Interviewer: The target is Carrier domain-containing protein: MNKNNIKEKLQSVFVDVFDDEDLTISNSTNSDDIEEWDSLNHIALVLSIEKCFNIRFMTGEVQSLNDVGEMIKLLEEKTSINS

The starting nanobody, numbered sequentially along its chain: QVQLQESGGGLVQPGGSLRLSCAASGFTDDDLVDYWVRQAPEKGLEWVSTISDDGSRIYYKDSVKGRFTVSRDNAKNTLYLQMNSLKPEDAAQYYCAKLKITVDEEEVRVHIKFYRGQGTQVTVSS

Backbone model:
């Protein structure tokens, strides 16, 4: 998938996970920008992304997914890799 | 309906061990992710551990790695948390939780349902 399509889909996942229809993400968006982004919601977010994009993050990747730009880069790599 | 019941909490000395259990009933779906979370007095919920329904993916908060072990017995619908080398900072109300994540047919919207039990208290003091 290209980065714009990834960002649009990721925007929807963020809205649903944080239950905020007015939420908008940018490449610089991180956990400091969203008050509800705590350790519990972080794991919920990561698992929702896995299910929505039909991918799997490695154990070490889960804790490093701290901003949207890094998420988009990793998703681009994983969705371009053949199963 | 759906229910989660934690047990196994108690009072232990620093360095001690406890095994928490979480009995689940009424859940009909196979695609649920199990969590252990905890809450210390005047603090928010803190994620501790996650295990996938097939047990193939297990995650721990860094501060508990090597000391805590999550497992489950699907035949008994029971989730476990073995806590070793307990520290005062581990004292909290511990909850098991289940997360159901559903993606609609268009894969545009994600639906999230979070279930949590009543909790069991873990106290660590001399």
């Amino acid at each position: 998938m290209n980065k714009n399509n990834i960002k649009e889909k990721l925007q929807s996942v963020f809205v649903d996970v944080f239950d905020d229809e007015d939420l908008t993400i940018s490449n610089s968006t991180n956990s400091d920008d969203i008050e509800e982004w705590d350790s519990l919601n972080h794991i919920a977010l990561v698992l929702s992304i896995e299910k929505c994009f039909n991918i799997r993050f490695m154990t070490g990747e889960v804790q490093s997914l701290n901003d949207v730009g890094e998420m988009i880069k990793l998703l681009e790599e994983k969705t371009s890799i053949n199963s | 309906q759906v229910q989660l019941q934690e047990s196994g909490g108690g009072l232990v000395q620093p360095g001690g061990s406890l095994r928490l259990s979480c009995a689940a009933s009424g859940f009909t779906d196979d695609d649920l992710v199990d969590y252990w979370v905890r809450q210390a007095p005047e603090k928010g919920l803190e994620w501790v551990s996650t295990i996938s329904d097939d047990g193939s993916r297990i995650y721990y908060k860094d501060s508990v790695k090597g000391r805590f072990t999550v497992s489950r017995d699907n035949a008994k619908n029971t989730l476990y948390l073995q806590m070793n080398s307990l520290k005062p900072e581990d004292a909290a109300q511990y909850y098991c939780a289940k997360l159901k994540i559903t993606v609609d047919e268009e894969e545009v919207r994600v639906h999230i349902k979070f279930y949590r039990g009543q909790g069991t208290q873990v106290t660590v003091s001399s």

Designer: All structures and binding effects here are computed estimates, untested by experiment.

Interviewer: Binder V110 touches target V13 and D16, with a backbone hydrogen bond to the latter. Would V to L at position 110 be preferred over the parent, our best design so far?

Designer: No, the parent is predicted to bind better. Leucine keeps the same contacts, so they don't explain the loss.

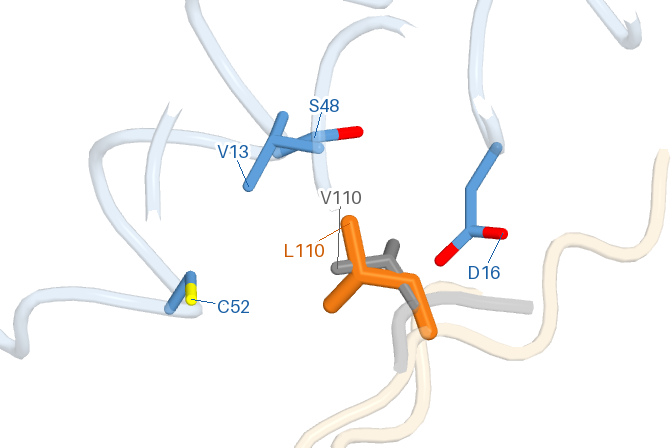
V to L at position 110, old side chain gray and new orange, with target V13, D16, S48 and C52 in blue. Here and below, any dashes link polar atoms that lie close in one sampled model; a bond that most other predictions lack is treated as absent in the text.

Interviewer: Would V to Y at position 110, at that same site, be an upgrade?

Designer: No, a large predicted downgrade, with no reliable placement of the binder. The site probably lacks room for a ring.

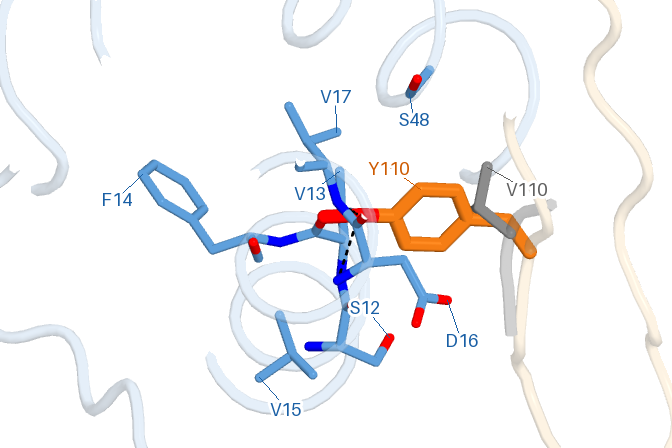
V to Y at position 110, near target V13, D16 and V17.

Interviewer: Binder I112 rests against target V17. Will I to L at position 112 let it engage more strongly?

Designer: Yes, more strongly in the model, making this the parent. Leucine still meets V17, and its different branching may fit better.

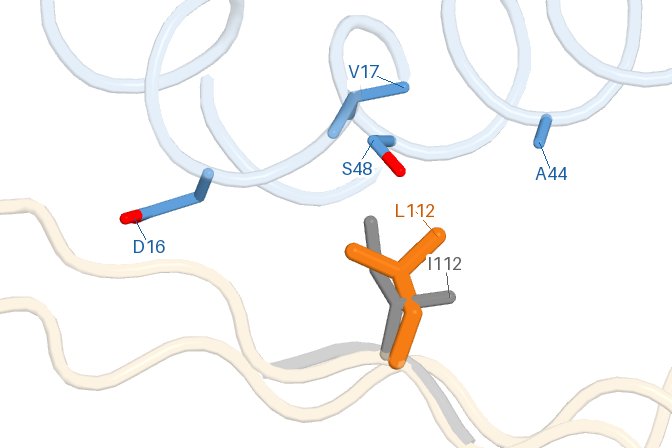
I to L at position 112, near target V17 and A44.

Interviewer: Binder Y35 touches target L40 and I43 and hydrogen-bonds to the A44 backbone. Does Y to K at position 35 enhance binding?

Designer: No, it reduces predicted binding. Lysine only grazes target L47, and binder D31, V33 and W47 lose contacts. A charge probably suits this hydrophobic patch poorly.

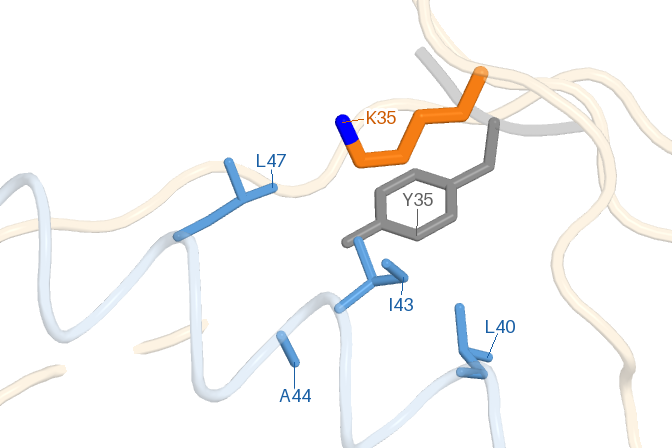
Y to K at position 35, near target L40, I43 and L47.

Interviewer: Binder D31 and R109 form salt bridges with target K51 and D16, while V110 meets target V13. Do D to W at position 31, R to N at 109 and V to W at 110 hurt?

Designer: Yes, predicted binding suffers badly, and no dependable pose emerges. Crowding at 110 would fit earlier results, but isn't isolated here.

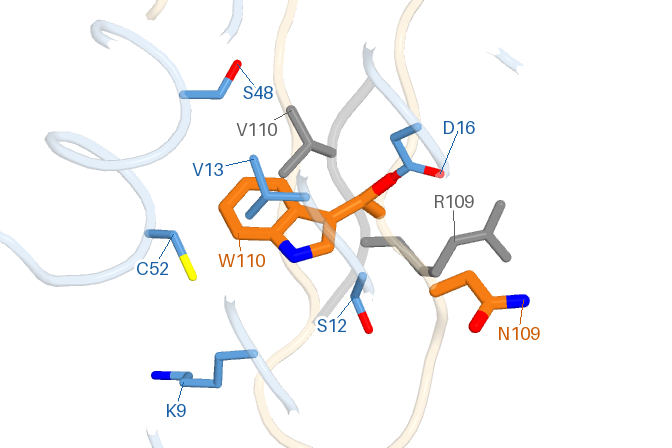
V to W at position 110 and R to N at 109, near target V13 and D16.

Interviewer: Binder R57 pairs with target E50 and touches R56 and the F57 backbone; binder L112 meets target V17. Would R to K at position 57 with L to H at 112 be preferred?

Designer: No, the model favors the parent. The E50 and V17 contacts survive, but arginine's packing and hydrogen bond go, as does binder D31's salt bridge. Either replacement could be responsible.

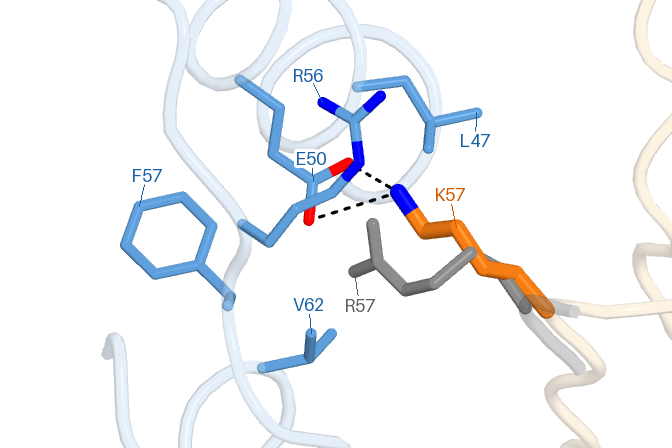
R to K at position 57, near target E50, R56 and F57.

Interviewer: Binder Y59 covers target T59 and V62, and V108 meets target K9. Suppose we take Y to P at position 59 and V to L at 108. An upgrade?

Designer: No, a predicted wash, so the parent stays. Proline loses contact, but L108's backbone bonds to target S12 and binder D54 pairs with target R56, perhaps compensating.

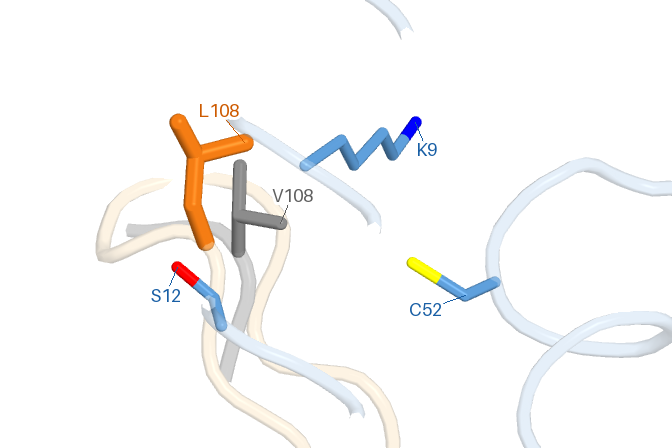
V to L at position 108, near target K9 and S12.

Interviewer: Binder Y35 lies on target L40 and I43, and I101 on target L47, S48 and K51. Will Y to D at position 35 with I to L at 101 strengthen engagement?

Designer: No, modelled binding is far weaker, and the pose is uncertain. Burying aspartate's charge may be costly, though leucine could contribute.

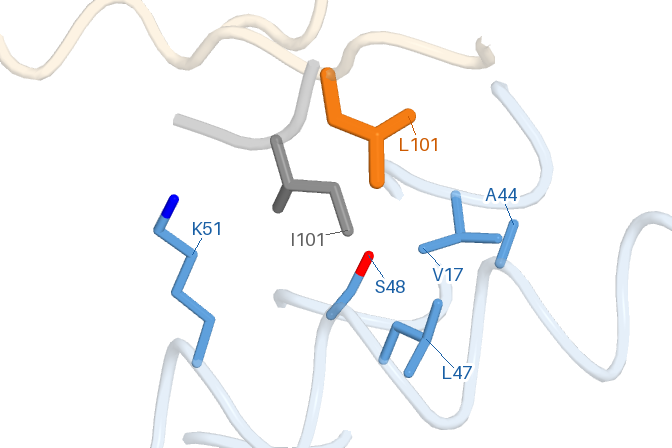
I to L at position 101, overlaid on the earlier design's pose, near target L47, S48 and K51.

Interviewer: Binder R109 pairs with target D16. Does R to L at position 109 enhance binding?

Designer: No, it sharply reduces predicted binding. Leucine touches target D16 and C52 but cannot form the salt bridge, and binder V110 loses its hold on target V13 and D16. The charge pair probably anchors this loop.

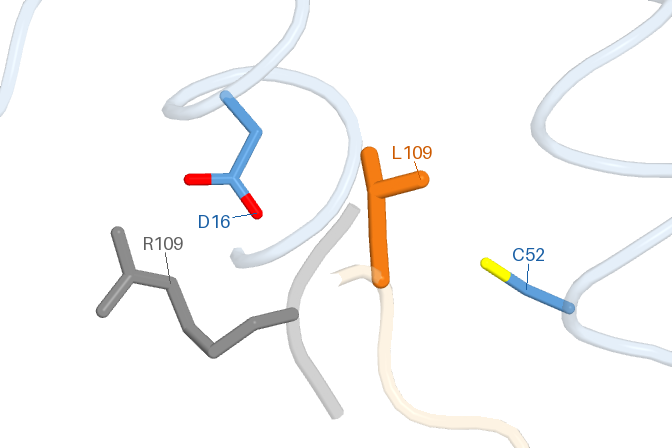
R to L at position 109, near target D16 and C52.

Interviewer: Binder V108 leans on target K9. Does V to G at position 108 hurt?

Designer: No, predicted binding is essentially unchanged, and the parent stays. Glycine merely brushes target S12, suggesting valine's side chain adds little.

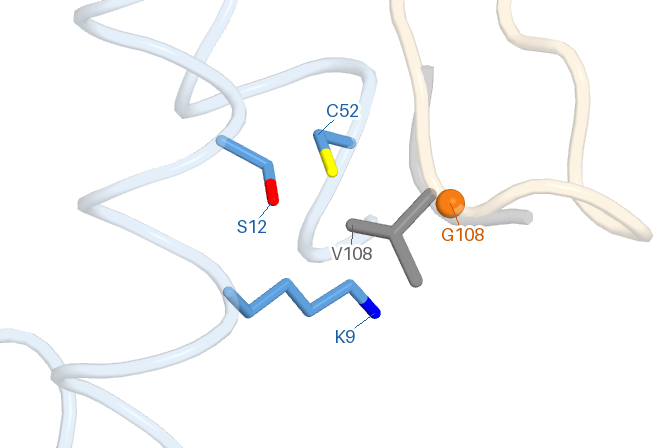
V to G at position 108, near target K9 and S12.

Interviewer: Would Y to A at position 59 with R to N at 109 be preferred? The old residues meet target T59, V62 and D16.

Designer: No, the parent is expected to bind better. Alanine loses contact, asparagine scarcely reaches D16, and binder T50 leaves target I43. The missing salt bridge is a plausible contributor.

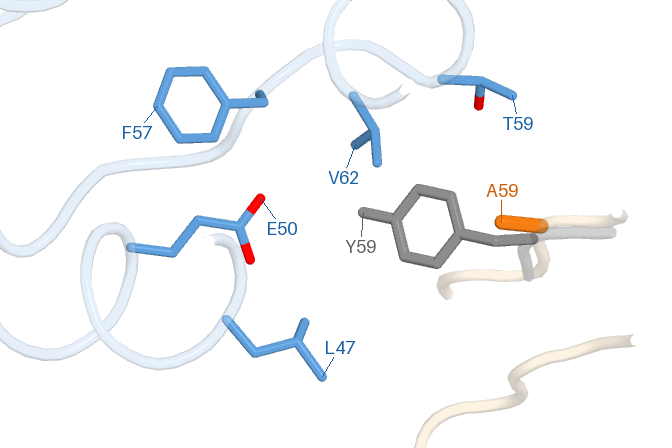
Y to A at position 59, near target T59 and V62.

Interviewer: Binder S52 and E105 make no consistent contact. Would S to T at position 52 with E to F at 105 be an upgrade?

Designer: Yes, a predicted upgrade, and this candidate becomes the parent. Threonine brushes target L47 and phenylalanine settles against target C52. Either may add useful nonpolar contact.

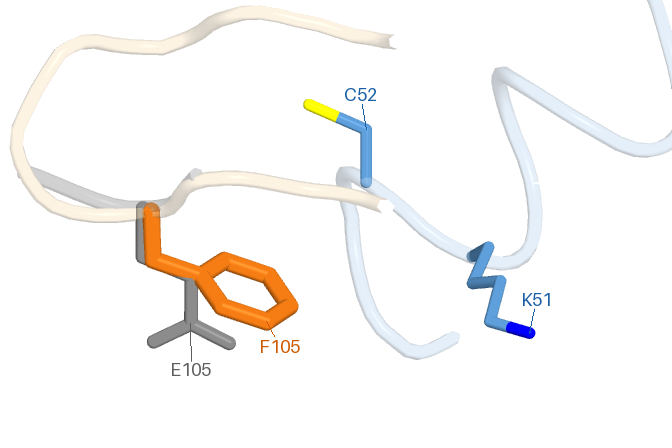
E to F at position 105, near target K51 and C52.

Interviewer: Binder V108 now touches target K9 and bonds to S12 through its own backbone. Will V to N at position 108 strengthen engagement?

Designer: No, computed binding is about as strong, so valine stays. Asparagine only skims both residues, while binder Y59 shifts toward target I43. Position 108 again looks tolerant.

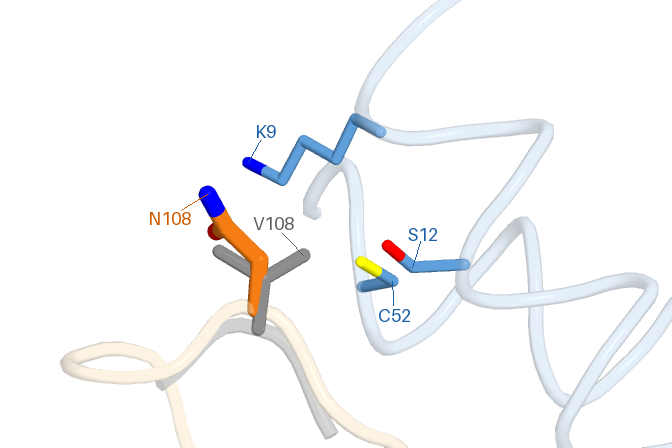
V to N at position 108, near target K9 and S12.

Interviewer: Binder R57 pairs with target E50, and L99 touches target A44. Does R to Q at position 57 with L to F at 99 enhance binding?

Designer: No, predicted binding falls steeply. Glutamine trades the salt bridge for hydrogen bonds to target E50 and R56. Phenylalanine keeps A44, but binder Y35 and I101 lose hydrogen bonds. Lost charge and added bulk may both matter.

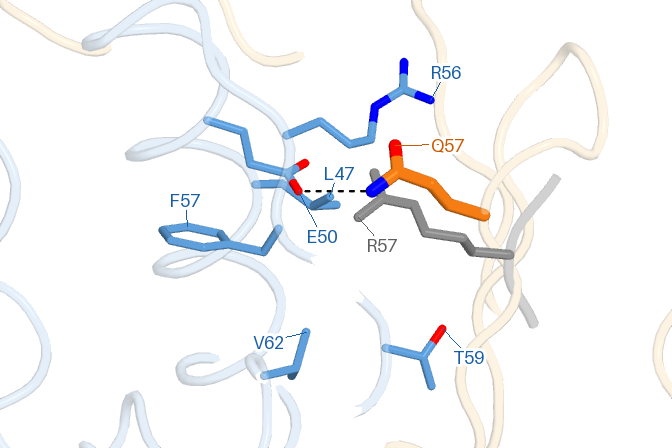
R to Q at position 57, near target E50 and R56.

Interviewer: Binder L99 and L112 meet target A44 and V17. Does L to F at position 99 with L to I at 112 hurt?

Designer: Yes, it hurts modelled binding. Both contacts persist and phenylalanine adds target L40, but binder Y35 again loses its hydrogen bond. The ring may crowd it, and isoleucine also reverses an earlier gain.

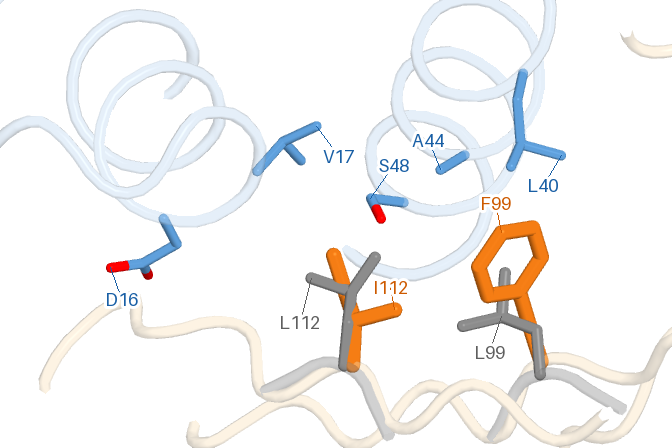
L to I at position 112 and L to F at 99, near target V17, L40 and A44.

Interviewer: Binder I101 spans target L47, S48 and K51. Would I to V at position 101 be preferred?

Designer: No, predictions favor the parent. Valine no longer reaches L47, and binder Y35's hydrogen bond disappears. Isoleucine's extra carbon probably fills useful space.

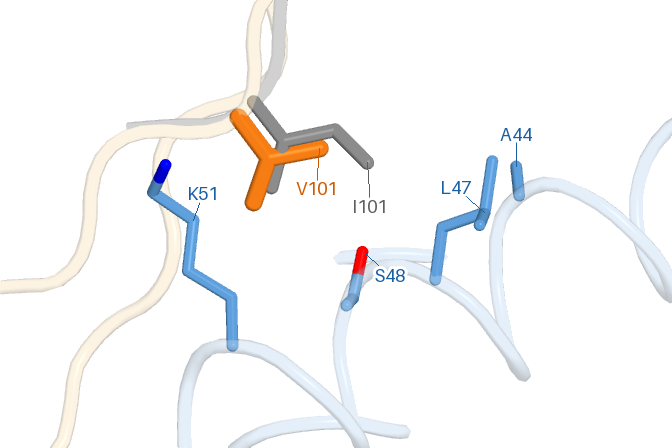
I to V at position 101, near target L47, S48 and K51.

Interviewer: Binder F105 touches target C52, V108 meets target K9 and S12, and binder H111 has no regular partner. Would F to E at position 105, V to P at 108 and H to K at 111 be an upgrade?

Designer: No, a computed downgrade. Glutamate and lysine make no lasting contact, and binder Y59 leaves target T59 and V62. Proline, which lacks a backbone NH, keeps K9 but loses the S12 bond. Any of these losses might matter.

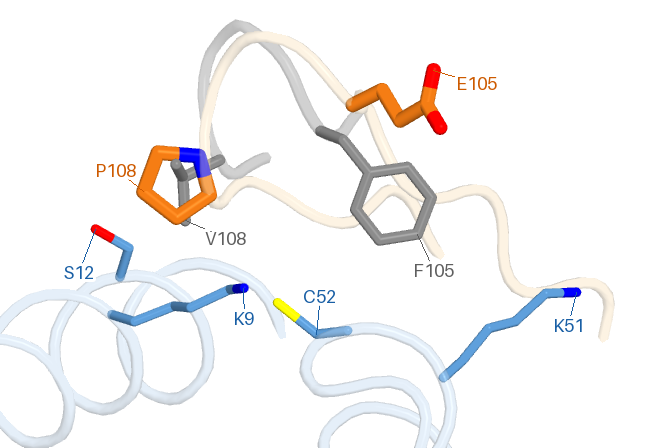
V to P at position 108 and F to E at 105, near target K9, S12 and C52.

Interviewer: Binder V33 and, faintly, T52 touch target L47, while R109 pairs with target D16. Will V to G at position 33, T to D at 52 and R to G at 109 strengthen engagement?

Designer: No, it is predicted to be much weaker. Aspartate pairs with target R56, but the glycines give up the L47 packing and D16 salt bridge, and binder F105 leaves target C52. The losses apparently outweigh the gain.

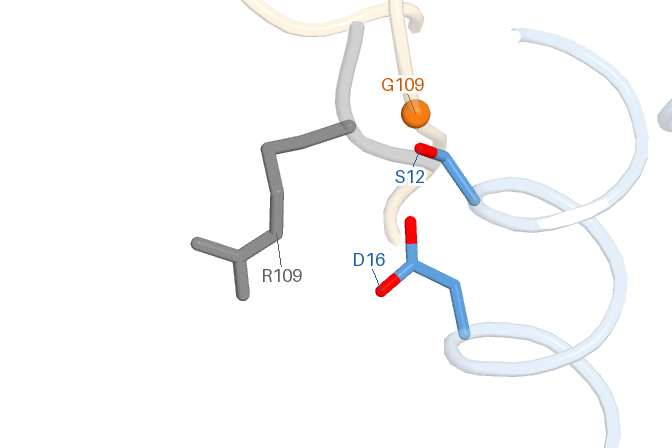
R to G at position 109, near target S12 and D16.

Interviewer: Binder D54 grazes target R56, while F105 and F114 rest on target C52 and L40. Do D to S at position 54, F to I at 105 and F to H at 114 enhance binding?

Designer: Yes, they enhance predicted binding and are kept. Their own contacts don't explain why: serine and histidine hold none, and isoleucine only skims target K51 and C52. Elsewhere, binder D53 pairs with target R56, and binder Y59 and V110 gain target I43 and S48, perhaps outweighing contacts lost by binder Y35 and I101.

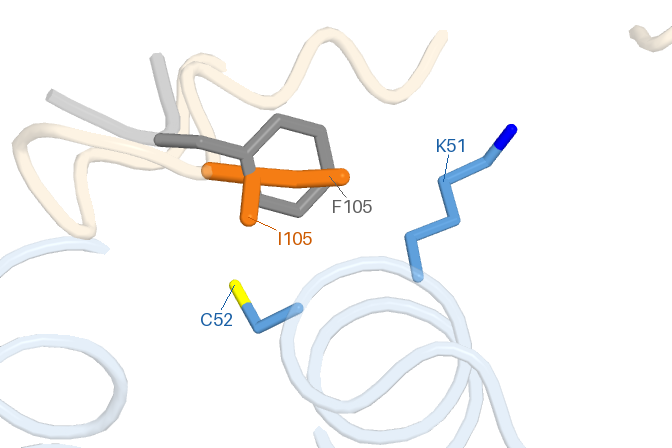
F to I at position 105, near target K51 and C52.

Interviewer: Which candidate is best overall?

Designer: That last one, predicted to bind far better than the start, with a confidently modelled interface. It carries T52, S54, I105, L112 and H114: QVQLQESGGGLVQPGGSLRLSCAASGFTDDDLVDYWVRQAPEKGLEWVSTITDSGSRIYYKDSVKGRFTVSRDNAKNTLYLQMNSLKPEDAAQYYCAKLKITVDIEEVRVHLKHYRGQGTQVTVSS

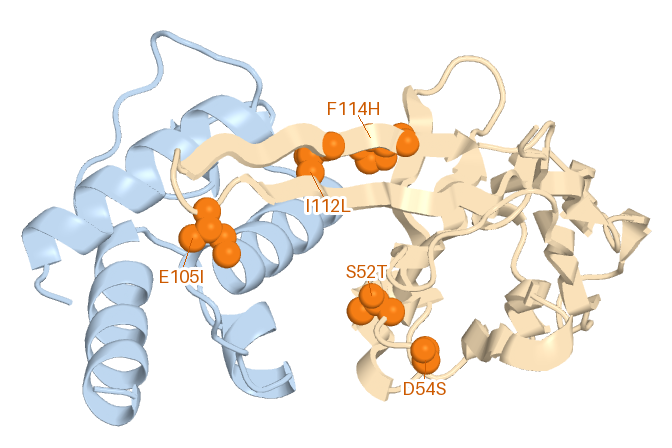
The final complex, target pale blue and binder pale orange, with side chains changed from the start as orange spheres.

Interviewer: What does this target want from a binder?

Designer: The predictions favor a hydrophobic center flanked by salt bridges. Binder Y35 supplies a ring against target L40, I101 reaches target L47, and leucines at 99 and 112 meet target A44 and V17. Compact V110 suits target V13. Binder R109 pairs with target D16, and R57 with target E50, though the evidence for 57 and 99 comes only from combined replacements.

Binder position 108 tolerates variety, and 105 may prefer a nonpolar side chain. The predictions argue against extra bulk at 110 and probably 99, charge at 35, a shorter side chain at 101, and losing either arginine.